A histidine on a helix, with two arginines following on successive turns, marks the binding site on this target, a DUF4258 domain-containing protein from Gammaproteobacteria.

Target sequence: MRPDCSSVIFSGHAVTRMFERSITKEEVMKAVALGEVIRFYPDDRPHPSYLMLWKGQGRVLHVVLARDEGTGACYIITVYQPSLEIWDSDYRNRRK

Starting nanobody: QVQLQESGGGLVQPGGSLRLSCAASGFTISEYNMYWVRQAPEKGLEWVSTITPGGGNPYYKDSVKGRFTVSRDNAKNTLYLQMNSLKPEDAAQYYCATIDYDGDREKYRGQGTQVTVSS

Predicted complex (target, then binder):
């Protein structure tokens, strides 16, 4: 189950976090297009949200986005490199 | 430490108005989606409104559109809900809330403020 994004819009929060975390727009666009959906939150309002996992050479990203089902626009909420202090070695499940 | 504190609830007659406030500390509200949710007795939490980061687009549950307005004052780090044309079905404990999606999807909400609508 992959979000079908007709457009991608970056929130101010996401832009700030990308700057702080040295994550480029290009990396986020790759994660949206090629990443794996590891969580889906259908009850998030106003739009359902997704946690995407993307593993590129030298990088692992989590991208949180919300998709407007009416327009297909995807809003990037935040992006980060997942920490192994929080996540298992596959970056898909939280450590106990 | 993230804190959210709601105020401005009270008793009003049907058709009346109230303005709820949510004072936030420990984070900058303009950087997050901010939510108003409510809970009536013996019911689950119900989403009422969202305002998005930055300049913010407001979103509302259908039953409150045109009657409720969400806004924020970035200088005061405070979220507002203006409620007009109140109906008995709007009576509930109102909470402001946010979700920290960075690494943990941690949910925060205040203790709430009671809105009662009766003649």
């Amino acid at each position: 189950m992959r979000p079908d994004c007709s457009s991608v819009i970056f929130s101010g929060h996401a832009v700030t976090r990308m700057f702080e975390r040295s994550i480029t727009k290009e990396e986020v666009m790759k994660a949206v297009a090629l990443g794996e959906v590891i969580r889906f939150y259908p009850d998030d309002r106003p739009h359902p949200s997704y946690l995407m996992l993307w593993k590129g050479q030298g990088r692992v990203l989590h991208v949180v986005l919300a998709r407007d089902e009416g327009t297909g626009a995807c809003y990037i909420i935040t992006v980060y490199q997942p920490s192994l202090e929080i996540w298992d070695s596959d970056y898909r499940n939280r450590r106990k | 430490q993230v804190q959210l504190q709601e105020s401005g609830g009270g008793l009003v007659q049907p058709g009346g108005s109230l303005r709820l406030s949510c004072a936030a500390s420990g984070f900058t509200i303009s950087e997050y989606n901010m939510y108003w949710v409510r809970q009536a007795p013996e019911k689950g939490l119900e989403w009422v409104s969202t305002i998005t980061p930055g300049g913010g687009n407001p979103y509302y549950k259908d039953s409150v559109k045109g009657r409720f307005t969400v806004s924020r004052d970035n200088a005061k780090n405070t979220l507002y809900l203006q409620m007009n044309s109140l109906k008995p079905e709007d009576a509930a404990q109102y909470y402001c809330a946010t979700i920290d999606y960075d690494g943990d999807r941690e949910k925060y909400r205040g203790q709430g403020t009671q809105v009662t609508v009766s003649s």

All structures and binding outcomes here are computed from models of the complex, not measured. Numbering is sequential along each chain and follows no antibody scheme.

At the start, the binder's CDR3 carries Y101, D102, D104 and R105 to the interface, and its CDR1 residue E31 meets target H13 and R17. Binder W47, T50 and Y59 gather around target P46. Each mutant is made from the current lead, the best design so far, and compared with it.

## Mutant 1

What does D104E, in CDR3, do to binding?

Prediction: Predicted binding is essentially unchanged. The aspartate forms a salt bridge with target R94. The longer glutamate keeps that bridge and also rests against target I86 and R94, but the added contact brings no clear benefit. The starting design remains the current lead.

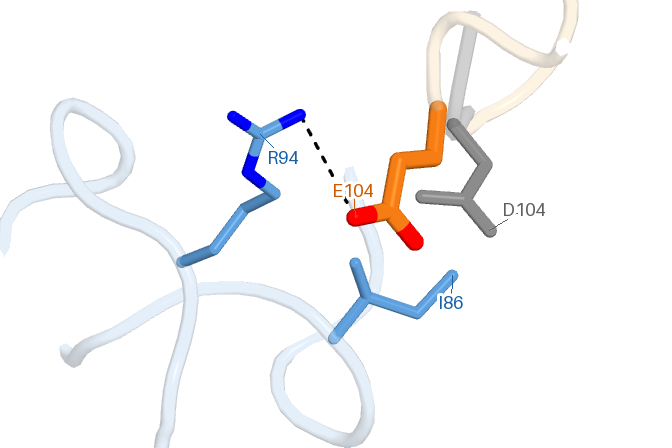
D104E beside target I86 and R94, with the old side chain gray, the new one orange and target residues blue. In every panel, a dashed line is a polar contact in that particular model; only those that persist from model to model count as bonds in the text.

## Mutant 2

How does R105N, in CDR3, fare?

Prediction: It underperforms badly in silico. The arginine lies against target Y41 and forms a salt bridge with D44, while the mutant cannot be placed reliably on the target. Asparagine probably lacks both the reach and the charge for this job.

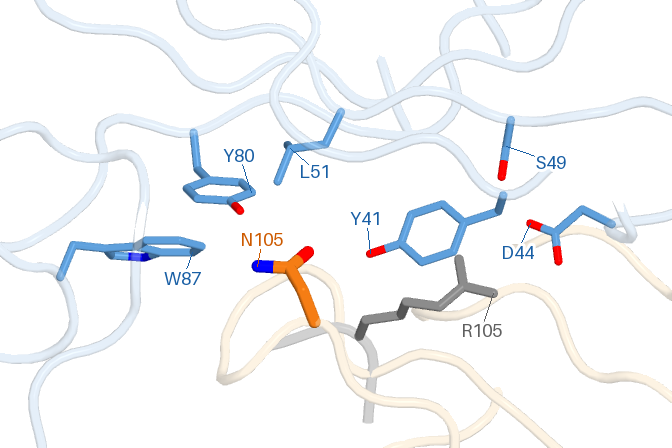
R105N among target residues including Y41 and D44.

## Mutant 3

What follows from pairing S30G in CDR1 with D104V in CDR3?

Prediction: The pair is predicted to boost binding, and this mutant becomes the current lead. Binder position 30 makes no lasting target contact before or after. At 104, valine trades the salt bridge with target R94 for packing against it, plausibly using the arginine's hydrocarbon stretch. Neither change is tested alone, so the credit cannot be assigned.

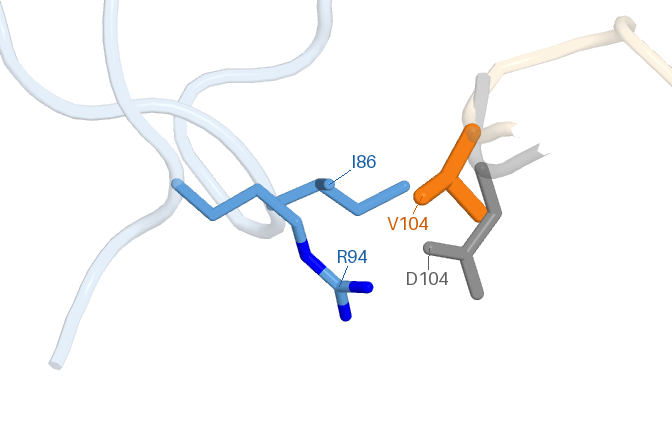
D104V with target I86 and R94.

## Mutant 4

What is the effect of Y35L in CDR1 with I99V in CDR3?

Prediction: Predicted binding is greatly reduced. Leucine grazes target R45 much as tyrosine does, and valine loses isoleucine's faint touch on target D44. Elsewhere, binder E31 gains packing against target H13, but binder D102 stops packing against target T78 and binder G103 loses its backbone hydrogen bond to target W87. The smaller side chains may support CDR3 less well.

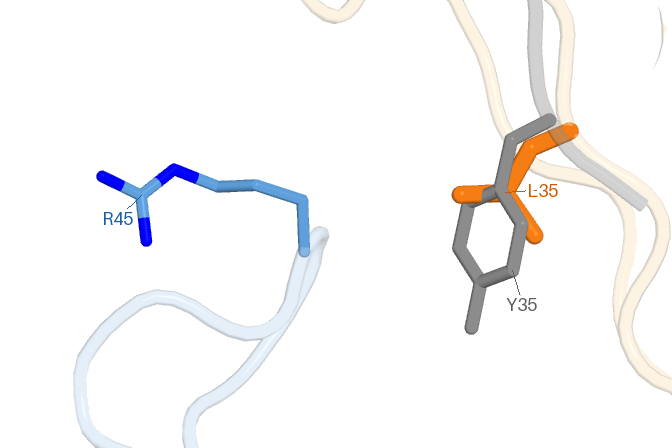
Y35L near target R45.

## Mutant 5

How does Y35W in CDR1 combine with Y101L and V104E in CDR3?

Prediction: The combination is predicted to be very harmful, and no dependable complex emerges. In the current lead, Y35 brushes target R45, V104 leans on target R94, and Y101 hydrogen-bonds to target D44 while packing against V64 and I77. Glutamate at 104 is tolerated in mutant 1, so suspicion falls on the other two changes.

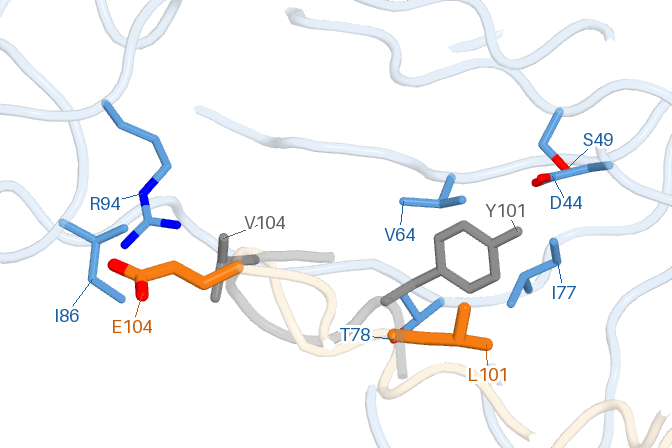
Y101L and V104E overlaid on the earlier pose, with target D44, V64, I77 and R94.

## Mutant 6

What happens with Y32A in CDR1, Y59F in CDR2 and D102K in CDR3?

Prediction: Predicted binding is sharply reduced, with no trustworthy placement. Before the changes, binder Y32 contacts target H13, and binder Y59 contacts target P46 and H47. Binder D102 hydrogen-bonds to target H13 and T78 and forms salt bridges with R17 and R21. A lysine facing two arginines is a likely cause, though it is not isolated here.

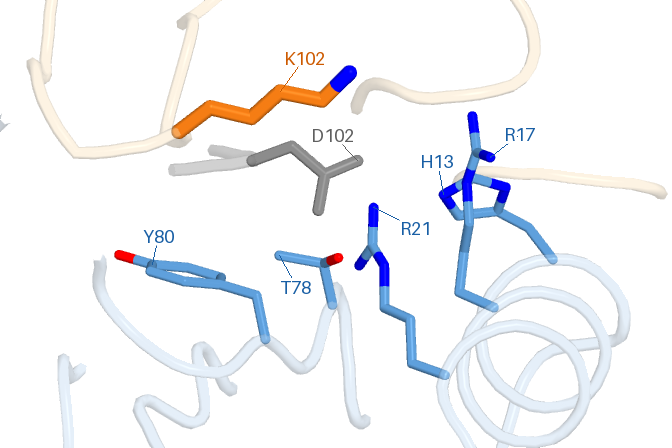
D102K amid target H13, R17, R21, T78 and Y80.

## Mutant 7

What do Y35Q in CDR1 and I99N in CDR3 do together?

Prediction: They are predicted to diminish binding severely. The original side chains only skim target R45 and D44, respectively, yet the mutant has no convincing bound arrangement. Such light contacts do not explain the loss; polar amides may disturb the binder's own packing.

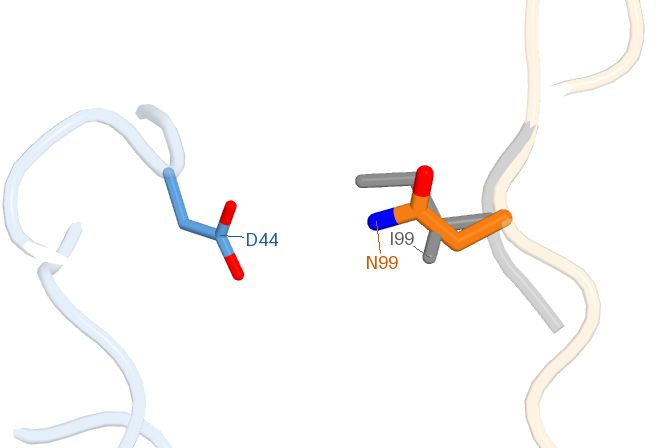
I99N overlaid on the earlier pose, near target D44.

## Mutant 8

How does Y59N in CDR2 with Y101E in CDR3 compare?

Prediction: This mutant underperforms by a wide margin in silico, and its position on the target is uncertain. It removes one ring from target P46 and H47 and another from V64 and I77. Glutamate would also bring negative charge near target D44. Either change could be responsible.

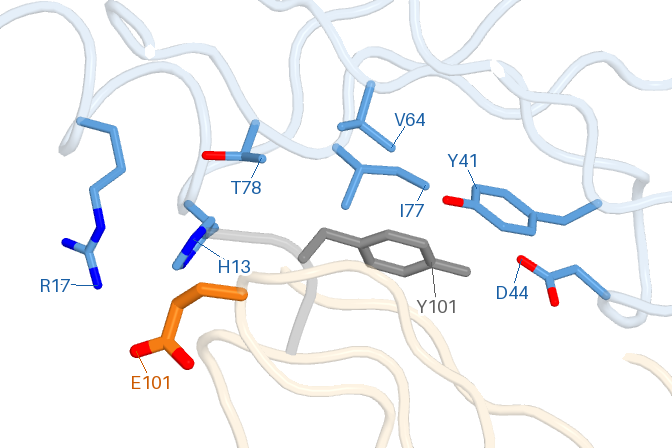
Y101E overlaid on the earlier pose, with target residues including D44, V64 and I77.

## Mutant 9

What does Y101M, in CDR3, do alone?

Prediction: It is predicted to be very harmful. Methionine still touches target V64 but loses the I77 contact and the hydrogen bond to D44. Binder G103 also loses its backbone bond to target W87. Hydrophobicity alone seems insufficient where tyrosine offers both a broad ring and a hydroxyl.

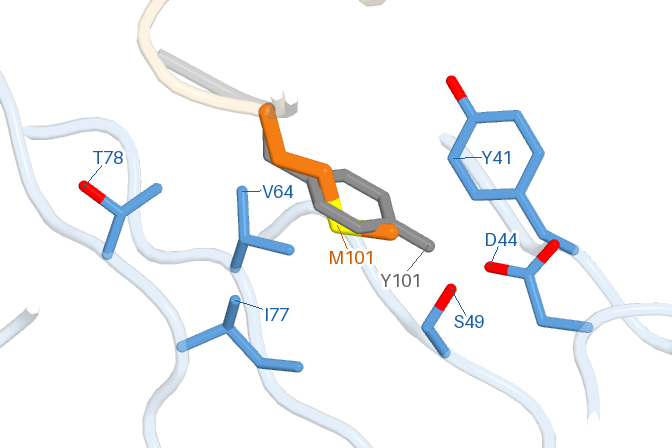
Y101M among target residues including D44, V64 and I77.

## Mutant 10

How does the single CDR3 change I99Q turn out?

Prediction: Predicted binding is much reduced, and the model settles on no reliable complex. Isoleucine makes only glancing contact with target D44, so its importance may lie in bracing the loop with a branched, nonpolar side chain.

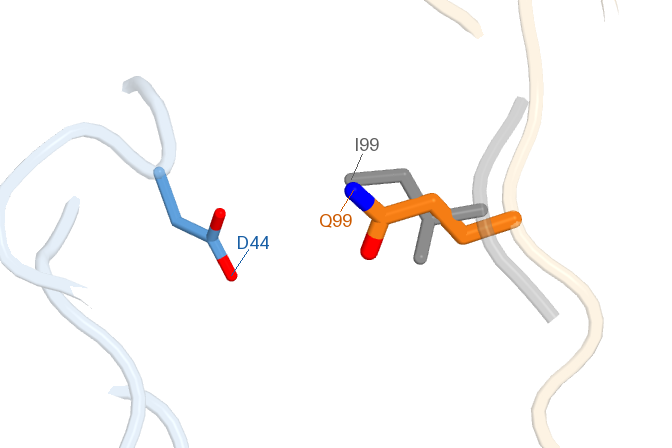
I99Q overlaid on the earlier pose, beside target D44.

## Mutant 11

What comes of Y35K, in CDR1?

Prediction: It is predicted to diminish binding greatly. Tyrosine just reaches target R45, and the lysine mutant cannot be positioned with confidence. Charge repulsion may contribute, but mutants carrying leucine, tryptophan or glutamine here also fare poorly, albeit alongside other changes. That suggests a structural role for the tyrosine itself.

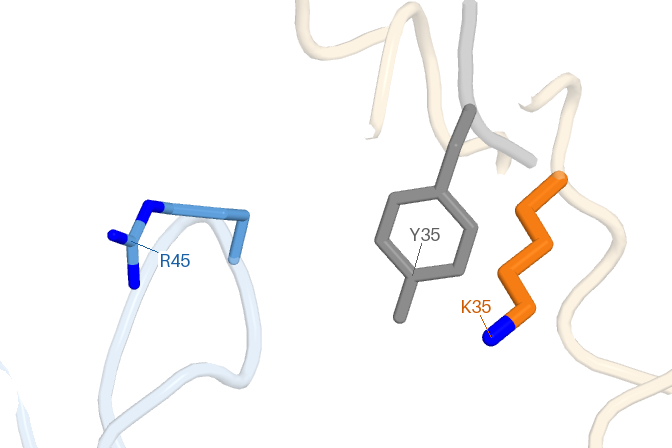
Y35K next to target R45.

## Mutant 12

What results from E31H in CDR1 with G103L and R105F in CDR3?

Prediction: The mutant underperforms heavily in silico and yields no credible bound structure. In the current lead, E31 has a backbone hydrogen bond to target H13 and a salt bridge with R17. Binder G103 bonds through its backbone to target W87, and binder R105 engages target Y41 and D44. Losing two salt bridges or crowding the loop at the glycine could each matter.

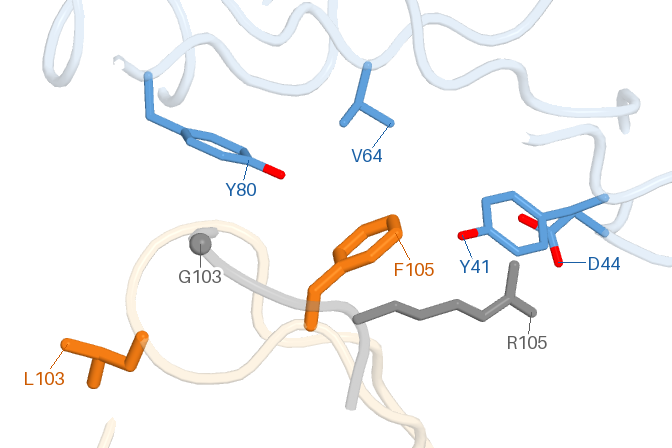
R105F and G103L overlaid on the earlier pose, with target Y41, D44, V64 and Y80.

## Mutant 13

What does the CDR3 charge reversal E106K do?

Prediction: It outperforms the current lead in silico and takes its place. Neither side chain holds a steady contact with the target. A hydrogen bond to the backbone of target R45 passes from binder T50 to binder Y35, but this exchange does not clearly explain the gain.

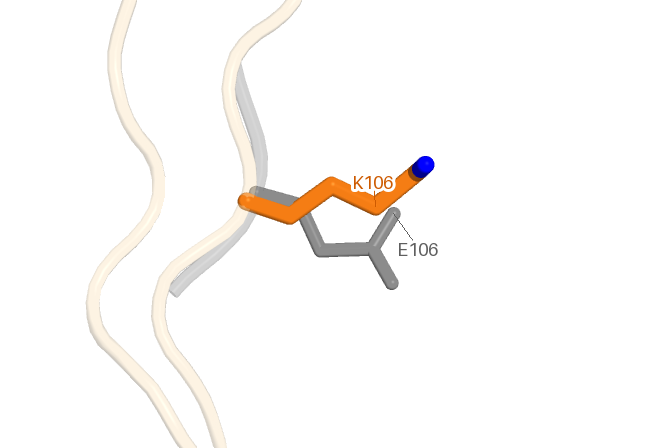
E106K, with no target residue close enough to be drawn.

## Mutant 14

How do E31D in CDR1, P53S in CDR2 and K107E in CDR3 fare together?

Prediction: Predicted binding is improved, and all three pass into the current lead. Binder E31 by now only grazes target H13, whereas D31 makes a backbone hydrogen bond to it. Serine at 53 lightly touches target S11, where proline has no steady contact, and position 107 stays out of contact. The bond to the backbone of target R45 returns from binder Y35 to T50. No single change can be credited.

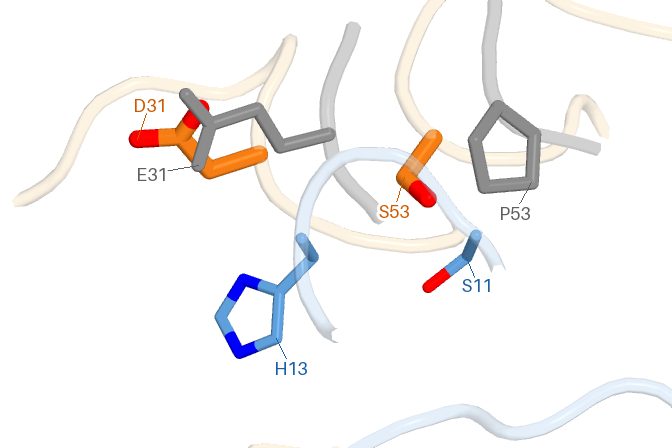
E31D and P53S with target S11 and H13.

## Mutant 15

What about S53A in CDR2 with Y101R and D102N in CDR3?

Prediction: These changes are predicted to be very harmful, leaving no well-defined complex. Serine's touch on target S11 is slight, so the CDR3 changes are likelier causes. Arginine would put a charge against nonpolar target V64 and I77, and neutral asparagine cannot keep the salt bridges to R17 and R21.

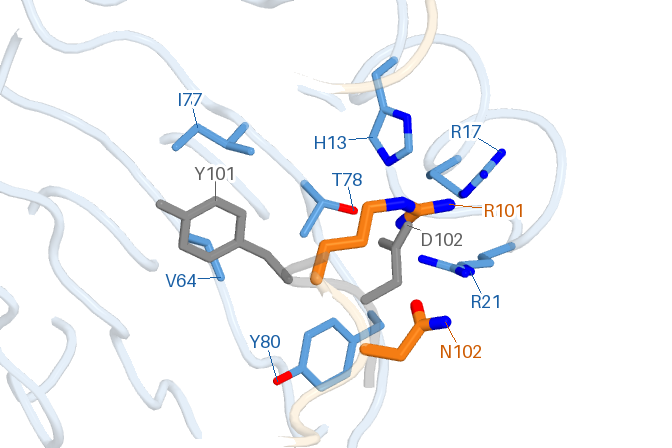
D102N and Y101R overlaid on the earlier pose, with target R17, R21, V64 and I77.

## Mutant 16

What does D102W, in CDR3, do by itself?

Prediction: Predicted binding is steeply reduced. Tryptophan lies against target R21 and Y80 but gives up the hydrogen bonds to H13 and T78 and both salt bridges. Binder Y101 gains contact with target Y41, while binder Y32 and V104 lose their packing against target H13 and I86, respectively. Bulk apparently cannot replace a small acid in this basic patch.

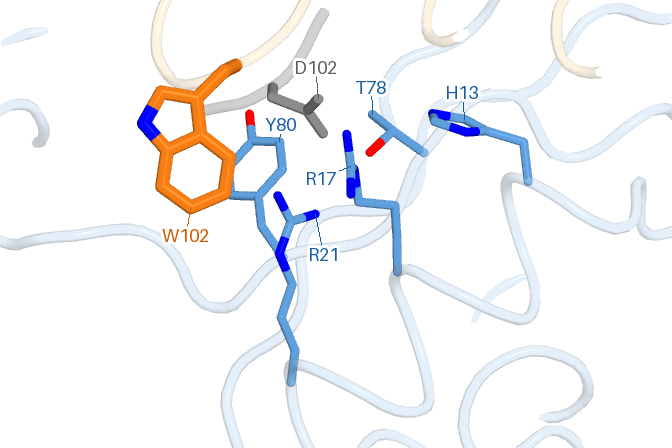
D102W amid target H13, R17, R21, T78 and Y80.

## Mutant 17

How does Y101L, in CDR3, behave on its own?

Prediction: It underperforms severely in silico, with no reliable fit to the target. Leucine cannot supply tyrosine's hydrogen bond to target D44 and probably covers V64 and I77 less well, in line with the methionine result.

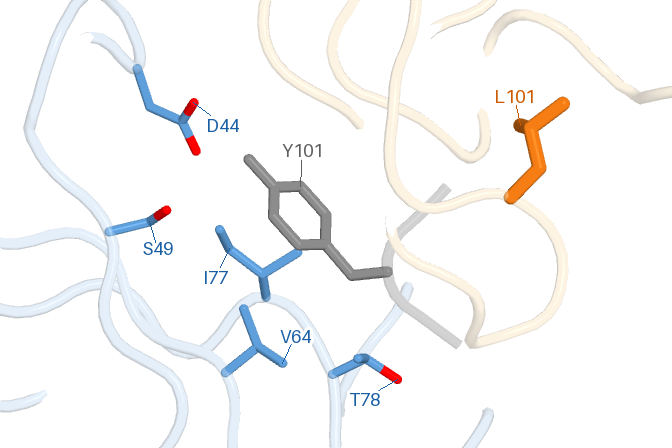
Y101L overlaid on the earlier pose, with target D44, V64 and I77.

## Mutant 18

What is the effect of D31Q, in CDR1?

Prediction: It is predicted to be harmless but brings no clear gain, so the current lead keeps aspartate. The backbone hydrogen bond to target H13 fades to a light touch, which suggests that this bond contributes little.

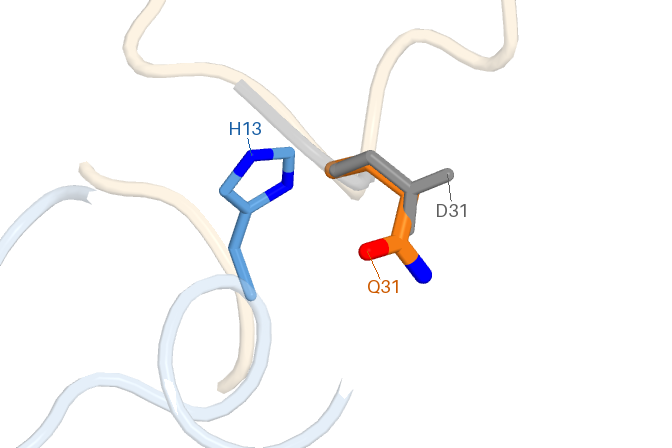
D31Q beside target H13.

## The resulting design

The best design overall is mutant 14, which far outperforms the starting nanobody in silico and has a confidently modelled interface. It carries S30G, E31D, P53S, D104V, E106K and K107E.

Final sequence: QVQLQESGGGLVQPGGSLRLSCAASGFTIGDYNMYWVRQAPEKGLEWVSTITSGGGNPYYKDSVKGRFTVSRDNAKNTLYLQMNSLKPEDAAQYYCATIDYDGVRKEYRGQGTQVTVSS

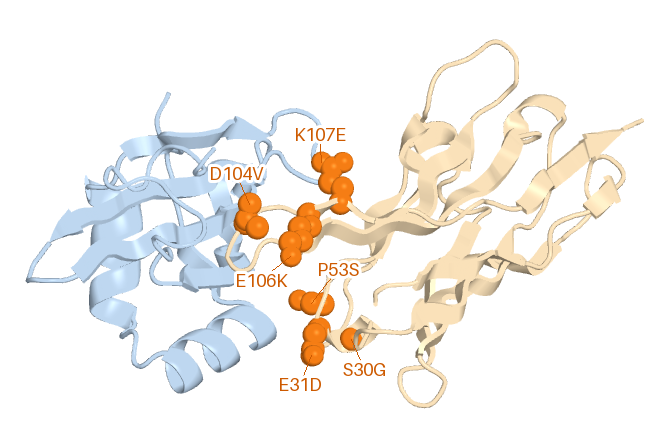
The whole final complex, with the target pale blue, the binder pale orange and side chains that differ from the start as orange spheres.

The predictions favor a binder anchored by three CDR3 side chains. Position 101 calls for tyrosine, which covers target V64 and I77 and hydrogen-bonds to D44. Position 102 calls for a small acid, aspartate, among target H13, R17, R21 and T78. Position 105 calls for arginine, which reaches target Y41 and D44.

Around these anchors, binder G103 bonds through its backbone to target W87, and binder V104 rests on target I86 and R94. Binder Y32 meets target H13, while binder W47, T50 and Y59 surround target P46. Binder Y35 and I99 are best kept despite their slight contacts, probably because they support the binding loops.

The room for variation lies at binder positions 30, 31, 53, 104, 106 and 107. The predictions argue against replacing the tyrosine at 101 with an aliphatic side chain, removing the charge at 102 or 105, or putting flexible polar side chains at 35 and 99.